# Fitting a minibinder to a mixed surface on a thioesterase

How do you cover a greasy patch while satisfying the polar groups beside it? This site on a thioesterase from Gammaproteobacteria poses that problem, with valines and a phenylalanine on its strands and lysine, tyrosine and histidine side chains nearby.

Target: MARVQLELPEQFLYTHTINVRMTDLNTGKHVGNDQMISLLSEARYRFFCDIDYSQERIVVTDLVANYLAESFARDDLQFEVGLMDFNKYGADLIFRVTKQPSGQLVVLAKQGFVFFDHVTHAVMPMPEDFKAKFSDIT

Starting 72-residue minibinder: SNRKYEVILKDIDFDPSFEVYVYEDDDGDVIITVVYKKNGVEEILVMIKPKGTSVTVENVDGKTLIITIEEN

Every structure and outcome here is computed, with nothing measured in a lab. Each mutant is compared with the reference, meaning the best design so far.

## Y21K

Q: Binder Tyr21, on strand 2, rests against target His121. Does a lysine here change the hold?

A: Yes, the predicted hold improves. Lys21 hydrogen bonds to the backbone of target Thr120, while target His121 trades its bond with binder Glu42 for bonds with Glu19 and Thr33. This rearrangement may explain the gain. Y21K joins the reference.

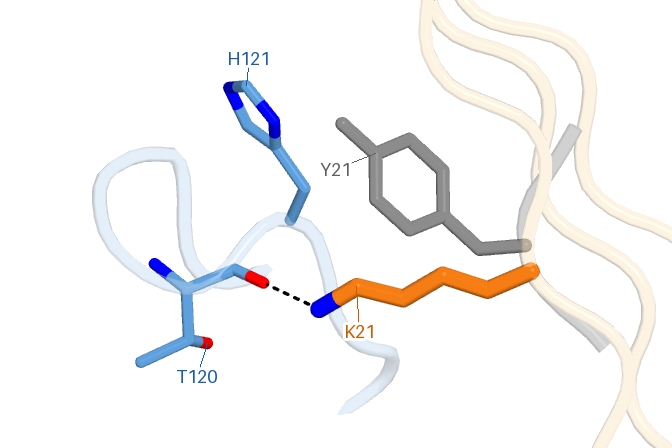
Y21K with target Thr120 and His121, showing the old side chain in gray, the new one in orange and target residues in blue. Here and below, any dashes link polar atoms that lie close in one sampled model; a bond that most other predictions lack is treated as absent in the text.

## V46W

Q: On strand 4, binder Val46 nestles against target Val59, Val114 and Phe116. How does tryptophan affect binding?

A: Negatively, in the prediction. Trp46 touches target Thr61, Val114 and Val123 but leaves Val59 and Phe116, suggesting it is too bulky for valine's seat. Val46 stays.

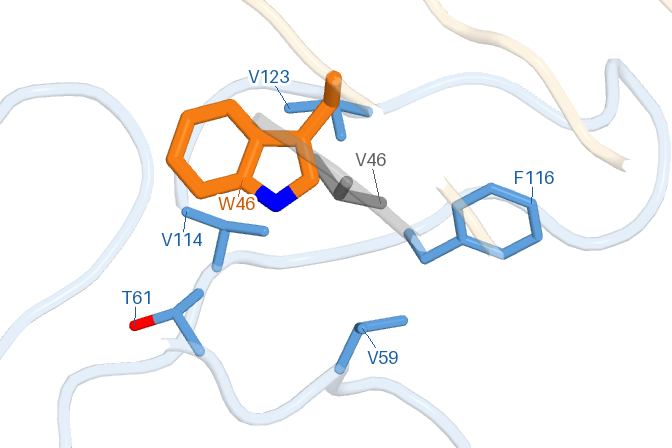
V46W with target Val59, Thr61, Val114, Phe116 and Val123.

## D27Q

Q: Binder Asp27, in a loop, forms a salt bridge with target Lys88. Does neutral glutamine loosen the hold?

A: No, the computed hold is about the same. Gln27 makes no lasting contact, so the bridge seems dispensable, perhaps because binder Asp25 also pairs with that lysine. The reference keeps Asp27.

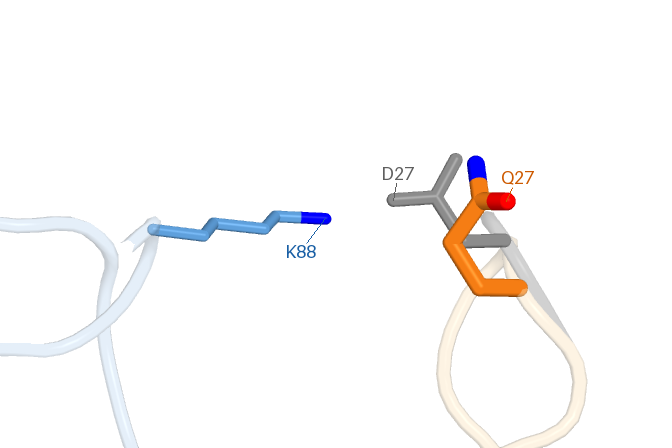
D27Q with target Lys88.

## I48T

Q: Binder Ile48, on strand 4, leans on target Tyr89. Does binding survive a swap to threonine intact?

A: No, predicted binding weakens sharply. Thr48 loses the contact, and new hydrogen bonds from binder Glu42 to target His118 and His121 fail to compensate. A smaller, more polar side chain probably covers the tyrosine poorly. Ile48 stays.

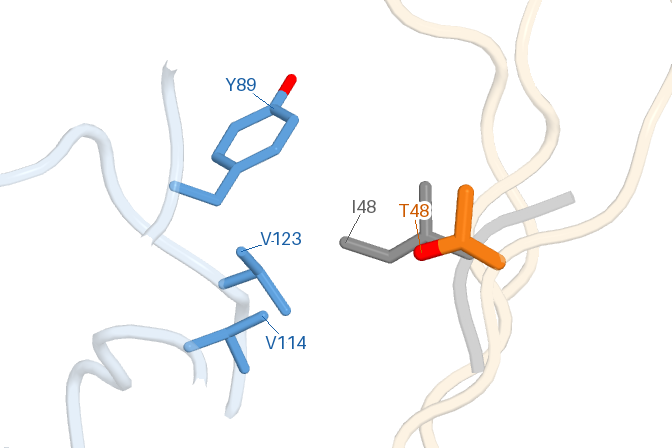
I48T with target Tyr89, Val114 and Val123.

## E42K/N59K

Q: Binder Glu42 (strand 4) and Asn59 (strand 5) have no stable target partners in the reference. Would lysines at both make a stronger or weaker binder?

A: Stronger, by prediction, and both swaps are carried forward. Lys42 only grazes target His118 and Lys59 finds no partner, so contacts don't explain the gain, and neither swap can be credited alone.

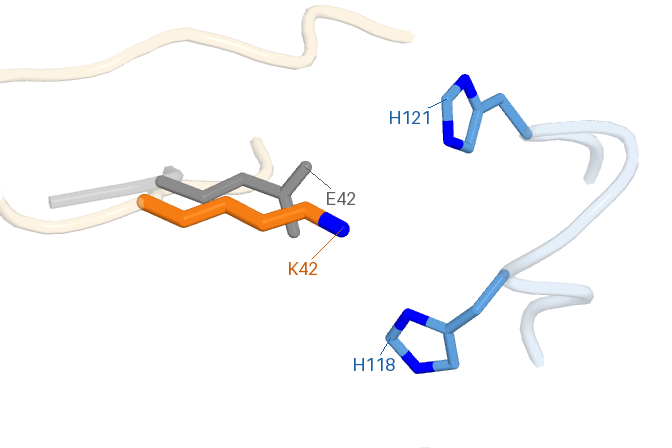
E42K with target His118 and His121.

## I48G

Q: If glycine replaces binder Ile48, which lies against target Tyr89, does the binder hold on any differently?

A: Yes, it is predicted to lose hold. Both position 48 and binder Ile31 lose touch with that tyrosine. As with threonine, the likely cost is lost hydrophobic packing, and the swap is dropped.

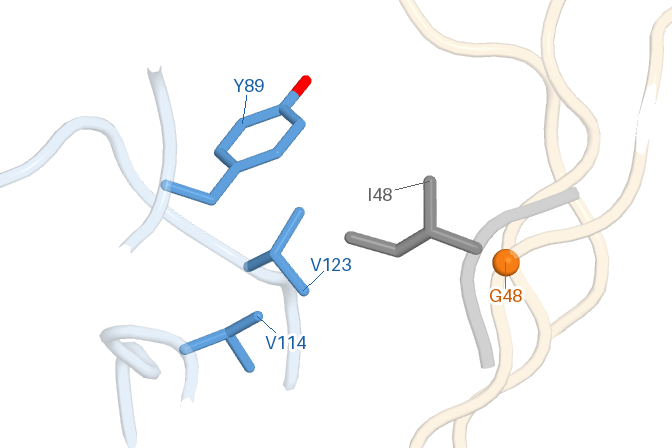
I48G with target Tyr89, Val114 and Val123.

## E19K/I44V

Q: Binder Glu19 (strand 2) touches and hydrogen bonds to target His121, while Ile44 (strand 4) covers target Val59 and Phe116. How is binding affected by lysine at 19 and valine at 44?

A: Hardly at all, as modelled. Lys19 still touches the histidine without the hydrogen bond, and Val44 keeps isoleucine's partners. Extra packing by binder Lys21, Val35 and Val46 may offset any loss. Neither swap is kept.

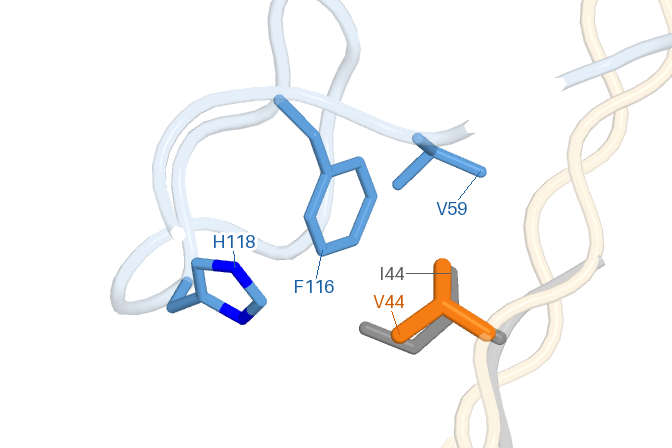
I44V with target Val59, Phe116 and His118.

## V35T/V46L

Q: Binder Val35 (strand 3) meets target His121, and Val46 meets target Val59, Val114 and Phe116. Do threonine at 35 and leucine at 46 reduce the hold?

A: Yes, the expected hold falls steeply. The binder cannot be placed reliably, leaving no contacts to interpret. Added polarity at 35, added bulk at 46 or both could be responsible. The valines stay.

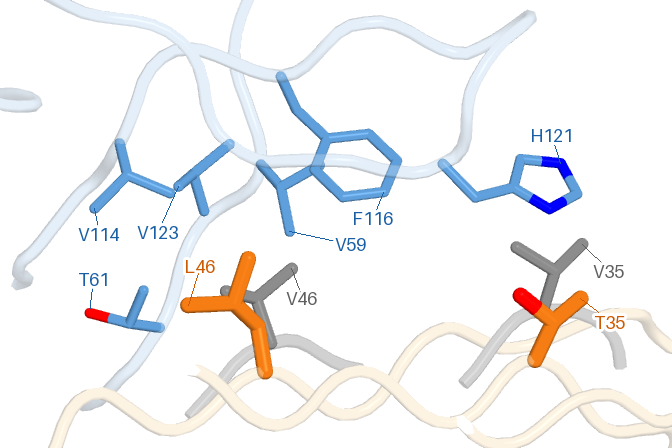
V35T/V46L with target Val59, Thr61, Val114, Phe116, His121 and Val123.

## K42R

Q: Binder Lys42 just brushes target His118. Does binding come through a swap to arginine intact?

A: Yes, predicted binding is essentially unchanged. Arg42 keeps the positive charge and makes no persistent contact, suggesting that light touch matters little. Lys42 remains.

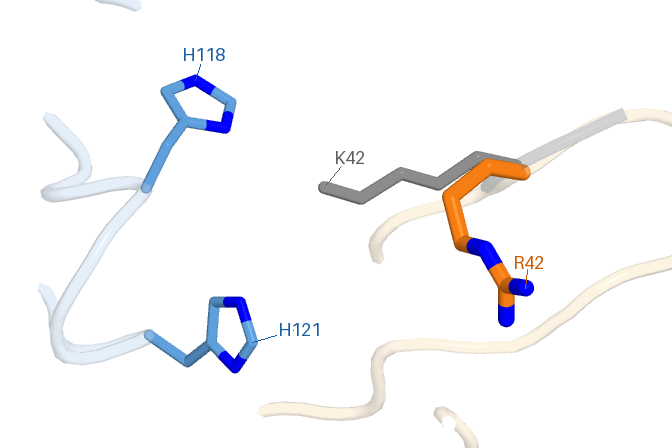
K42R with target His118 and His121.

## I44R

Q: Binder Ile44 sits on target Val59 and Phe116. Would arginine make the binder stronger or weaker?

A: Weaker, by prediction. Arg44 keeps those partners and also touches and hydrogen bonds to target His118. Placing a long, charged side chain on a greasy patch may cost more than the bond repays. Ile44 stays.

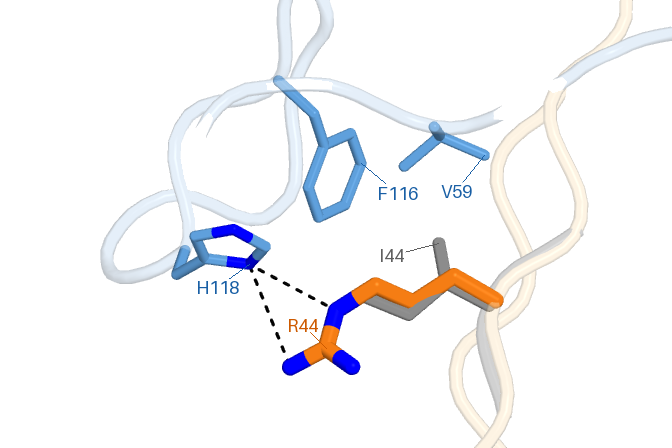
I44R with target Val59, Phe116 and His118.

## D25L/D26E

Q: Binder Asp25 (strand 2) forms a salt bridge with target Lys88, and both touches and hydrogen bonds to target Tyr89. Its loop neighbor Asp26 only skims the lysine. Do leucine at 25 and glutamate at 26 change the hold?

A: Yes, the computed hold is far weaker. Glu26 takes up a bridge to the lysine, but Leu25 merely rests on the tyrosine, and binder Ile31 and Val46 lose packing. Moving the charge apparently cannot replace Asp25's bonds, though either swap could contribute. Both are dropped.

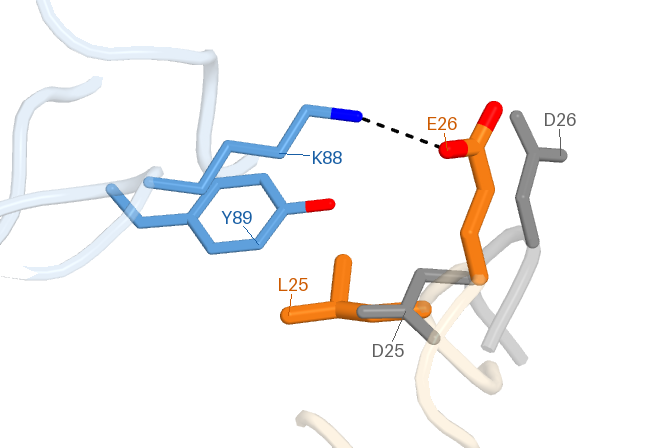
D25L/D26E with target Lys88 and Tyr89.

## T33Y/I48L

Q: Binder Thr33 (strand 3) touches target Phe116 and hydrogen bonds to the backbone of target His121, while Ile48 meets target Tyr89. How do tyrosine at 33 and leucine at 48 affect binding?

A: Very negatively, in the prediction, and no trustworthy bound arrangement emerges. Tyrosine may crowd the interface or leucine's different branching may fit poorly, but the two cannot be separated here. Neither is kept.

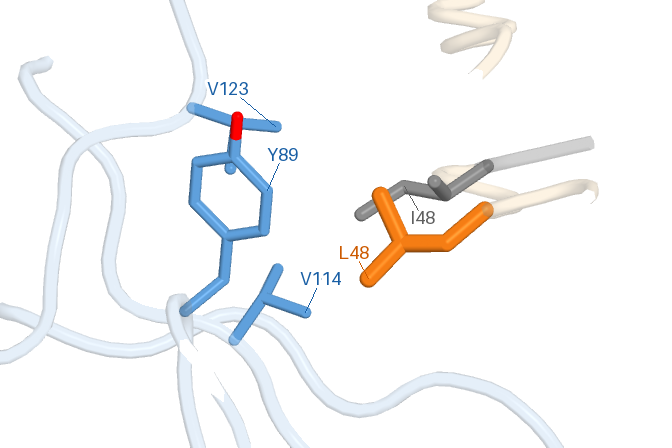
I48L with target Tyr89, Val114 and Val123.

## I44W

Q: Binder Ile44 covers target Val59 and Phe116. Does tryptophan in its place reduce the hold?

A: Yes, the modelled hold drops, although Trp44 keeps those contacts and reaches target His118. Together with arginine, this suggests the position prefers a compact side chain. The reference is unchanged.

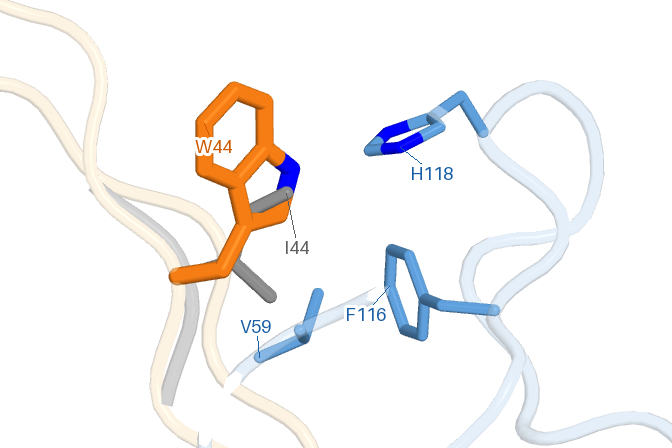
I44W with target Val59, Phe116 and His118.

## D25I

Q: Binder Asp25 makes polar bonds to target Lys88 and Tyr89. Does binding survive isoleucine intact?

A: No, it is predicted to weaken. Ile25 touches the tyrosine but can form neither bond. Binder Asp26 picks up a hydrogen bond to target Tyr89, yet binder Ile31 loses its packing and Thr33 its backbone bond. Asp25 probably helps align the wider interface, and it stays.

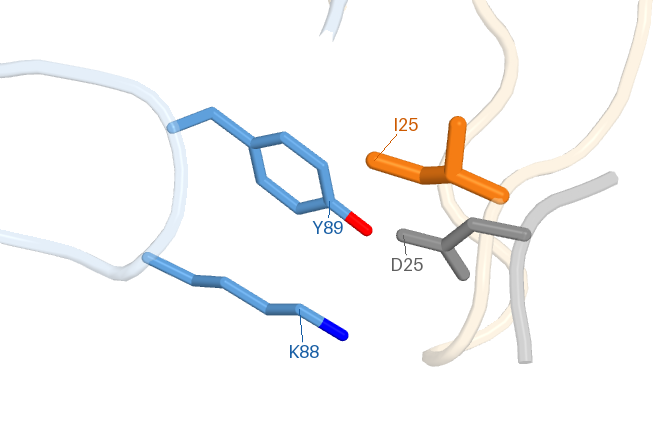
D25I with target Lys88 and Tyr89.

## E19D

Q: Binder Glu19 lies against target His121 and hydrogen bonds to it. Would the shorter aspartate give a stronger or weaker binder?

A: Stronger, as computed. Asp19 keeps both interactions, binder Val35 gains contact with target Phe116, and binder Lys21 gives up its bond to target Thr120 to settle against His121. The shorter acid may allow a closer fit. E19D joins the reference.

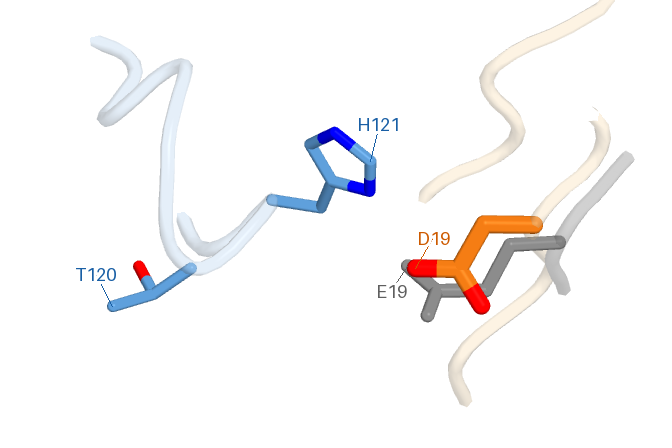
E19D with target Thr120 and His121.

## Y23V

Q: Binder Tyr23, on strand 2, rests on target Ala122 and hydrogen bonds to the backbone of target Val123. Does valine here change the hold?

A: Yes, the predicted hold weakens. The new side chain makes no lasting contact, presumably because it lacks tyrosine's reach and hydroxyl. Binder Val46 gains a touch on target Val123, which is not enough. Tyr23 stays.

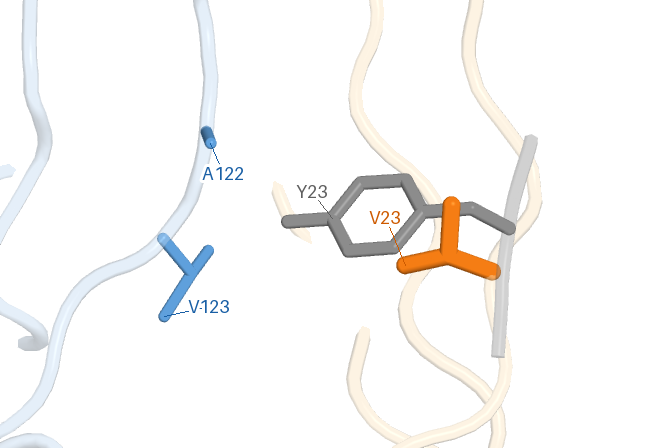
Y23V with target Ala122 and Val123.

## What this target wants

The best design is Y21K/E42K/N59K/E19D. It has a confidently modelled interface and is predicted to bind far better than the start.

Final sequence: SNRKYEVILKDIDFDPSFDVKVYEDDDGDVIITVVYKKNGVKEILVMIKPKGTSVTVEKVDGKTLIITIEEN

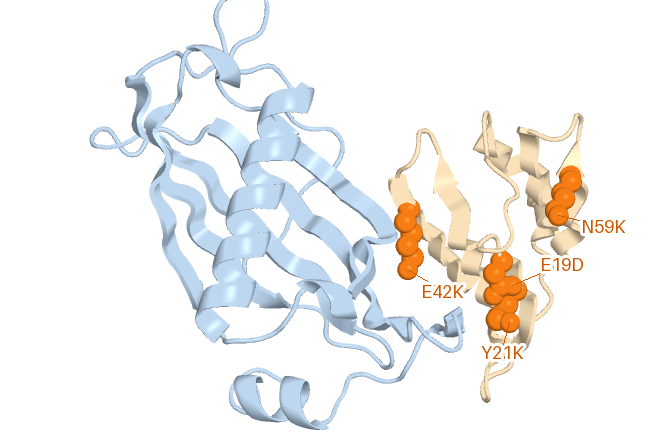
The final complex, with the target in pale blue, the binder in pale orange and side chains that differ from the start as orange spheres.

The predictions favor compact, branched hydrophobic side chains along binder strand 4: Ile44 and Val46 over the patch around target Val59 and Phe116, and Ile48 against target Tyr89. On strand 3, binder Ile31, Thr33 and Val35 extend that packing, though none was varied alone.

Around this core, they favor well-placed polar groups. Binder Asp25 engages target Lys88 and Tyr89, binder Tyr23 reaches the backbone of target Val123, and binder Asp19 and Lys21 meet target His121. Lysines at binder positions 42 and 59 help as a pair for unclear reasons, while Asp27's salt bridge appears optional.

They disfavor bulk at binder positions 44 and 46, small or polar residues at 48, a hydrophobic replacement at 25 and a short side chain at 23. Extra contacts alone are a poor guide: arginine and tryptophan at 44 both reach more of the target, and both lower predicted binding.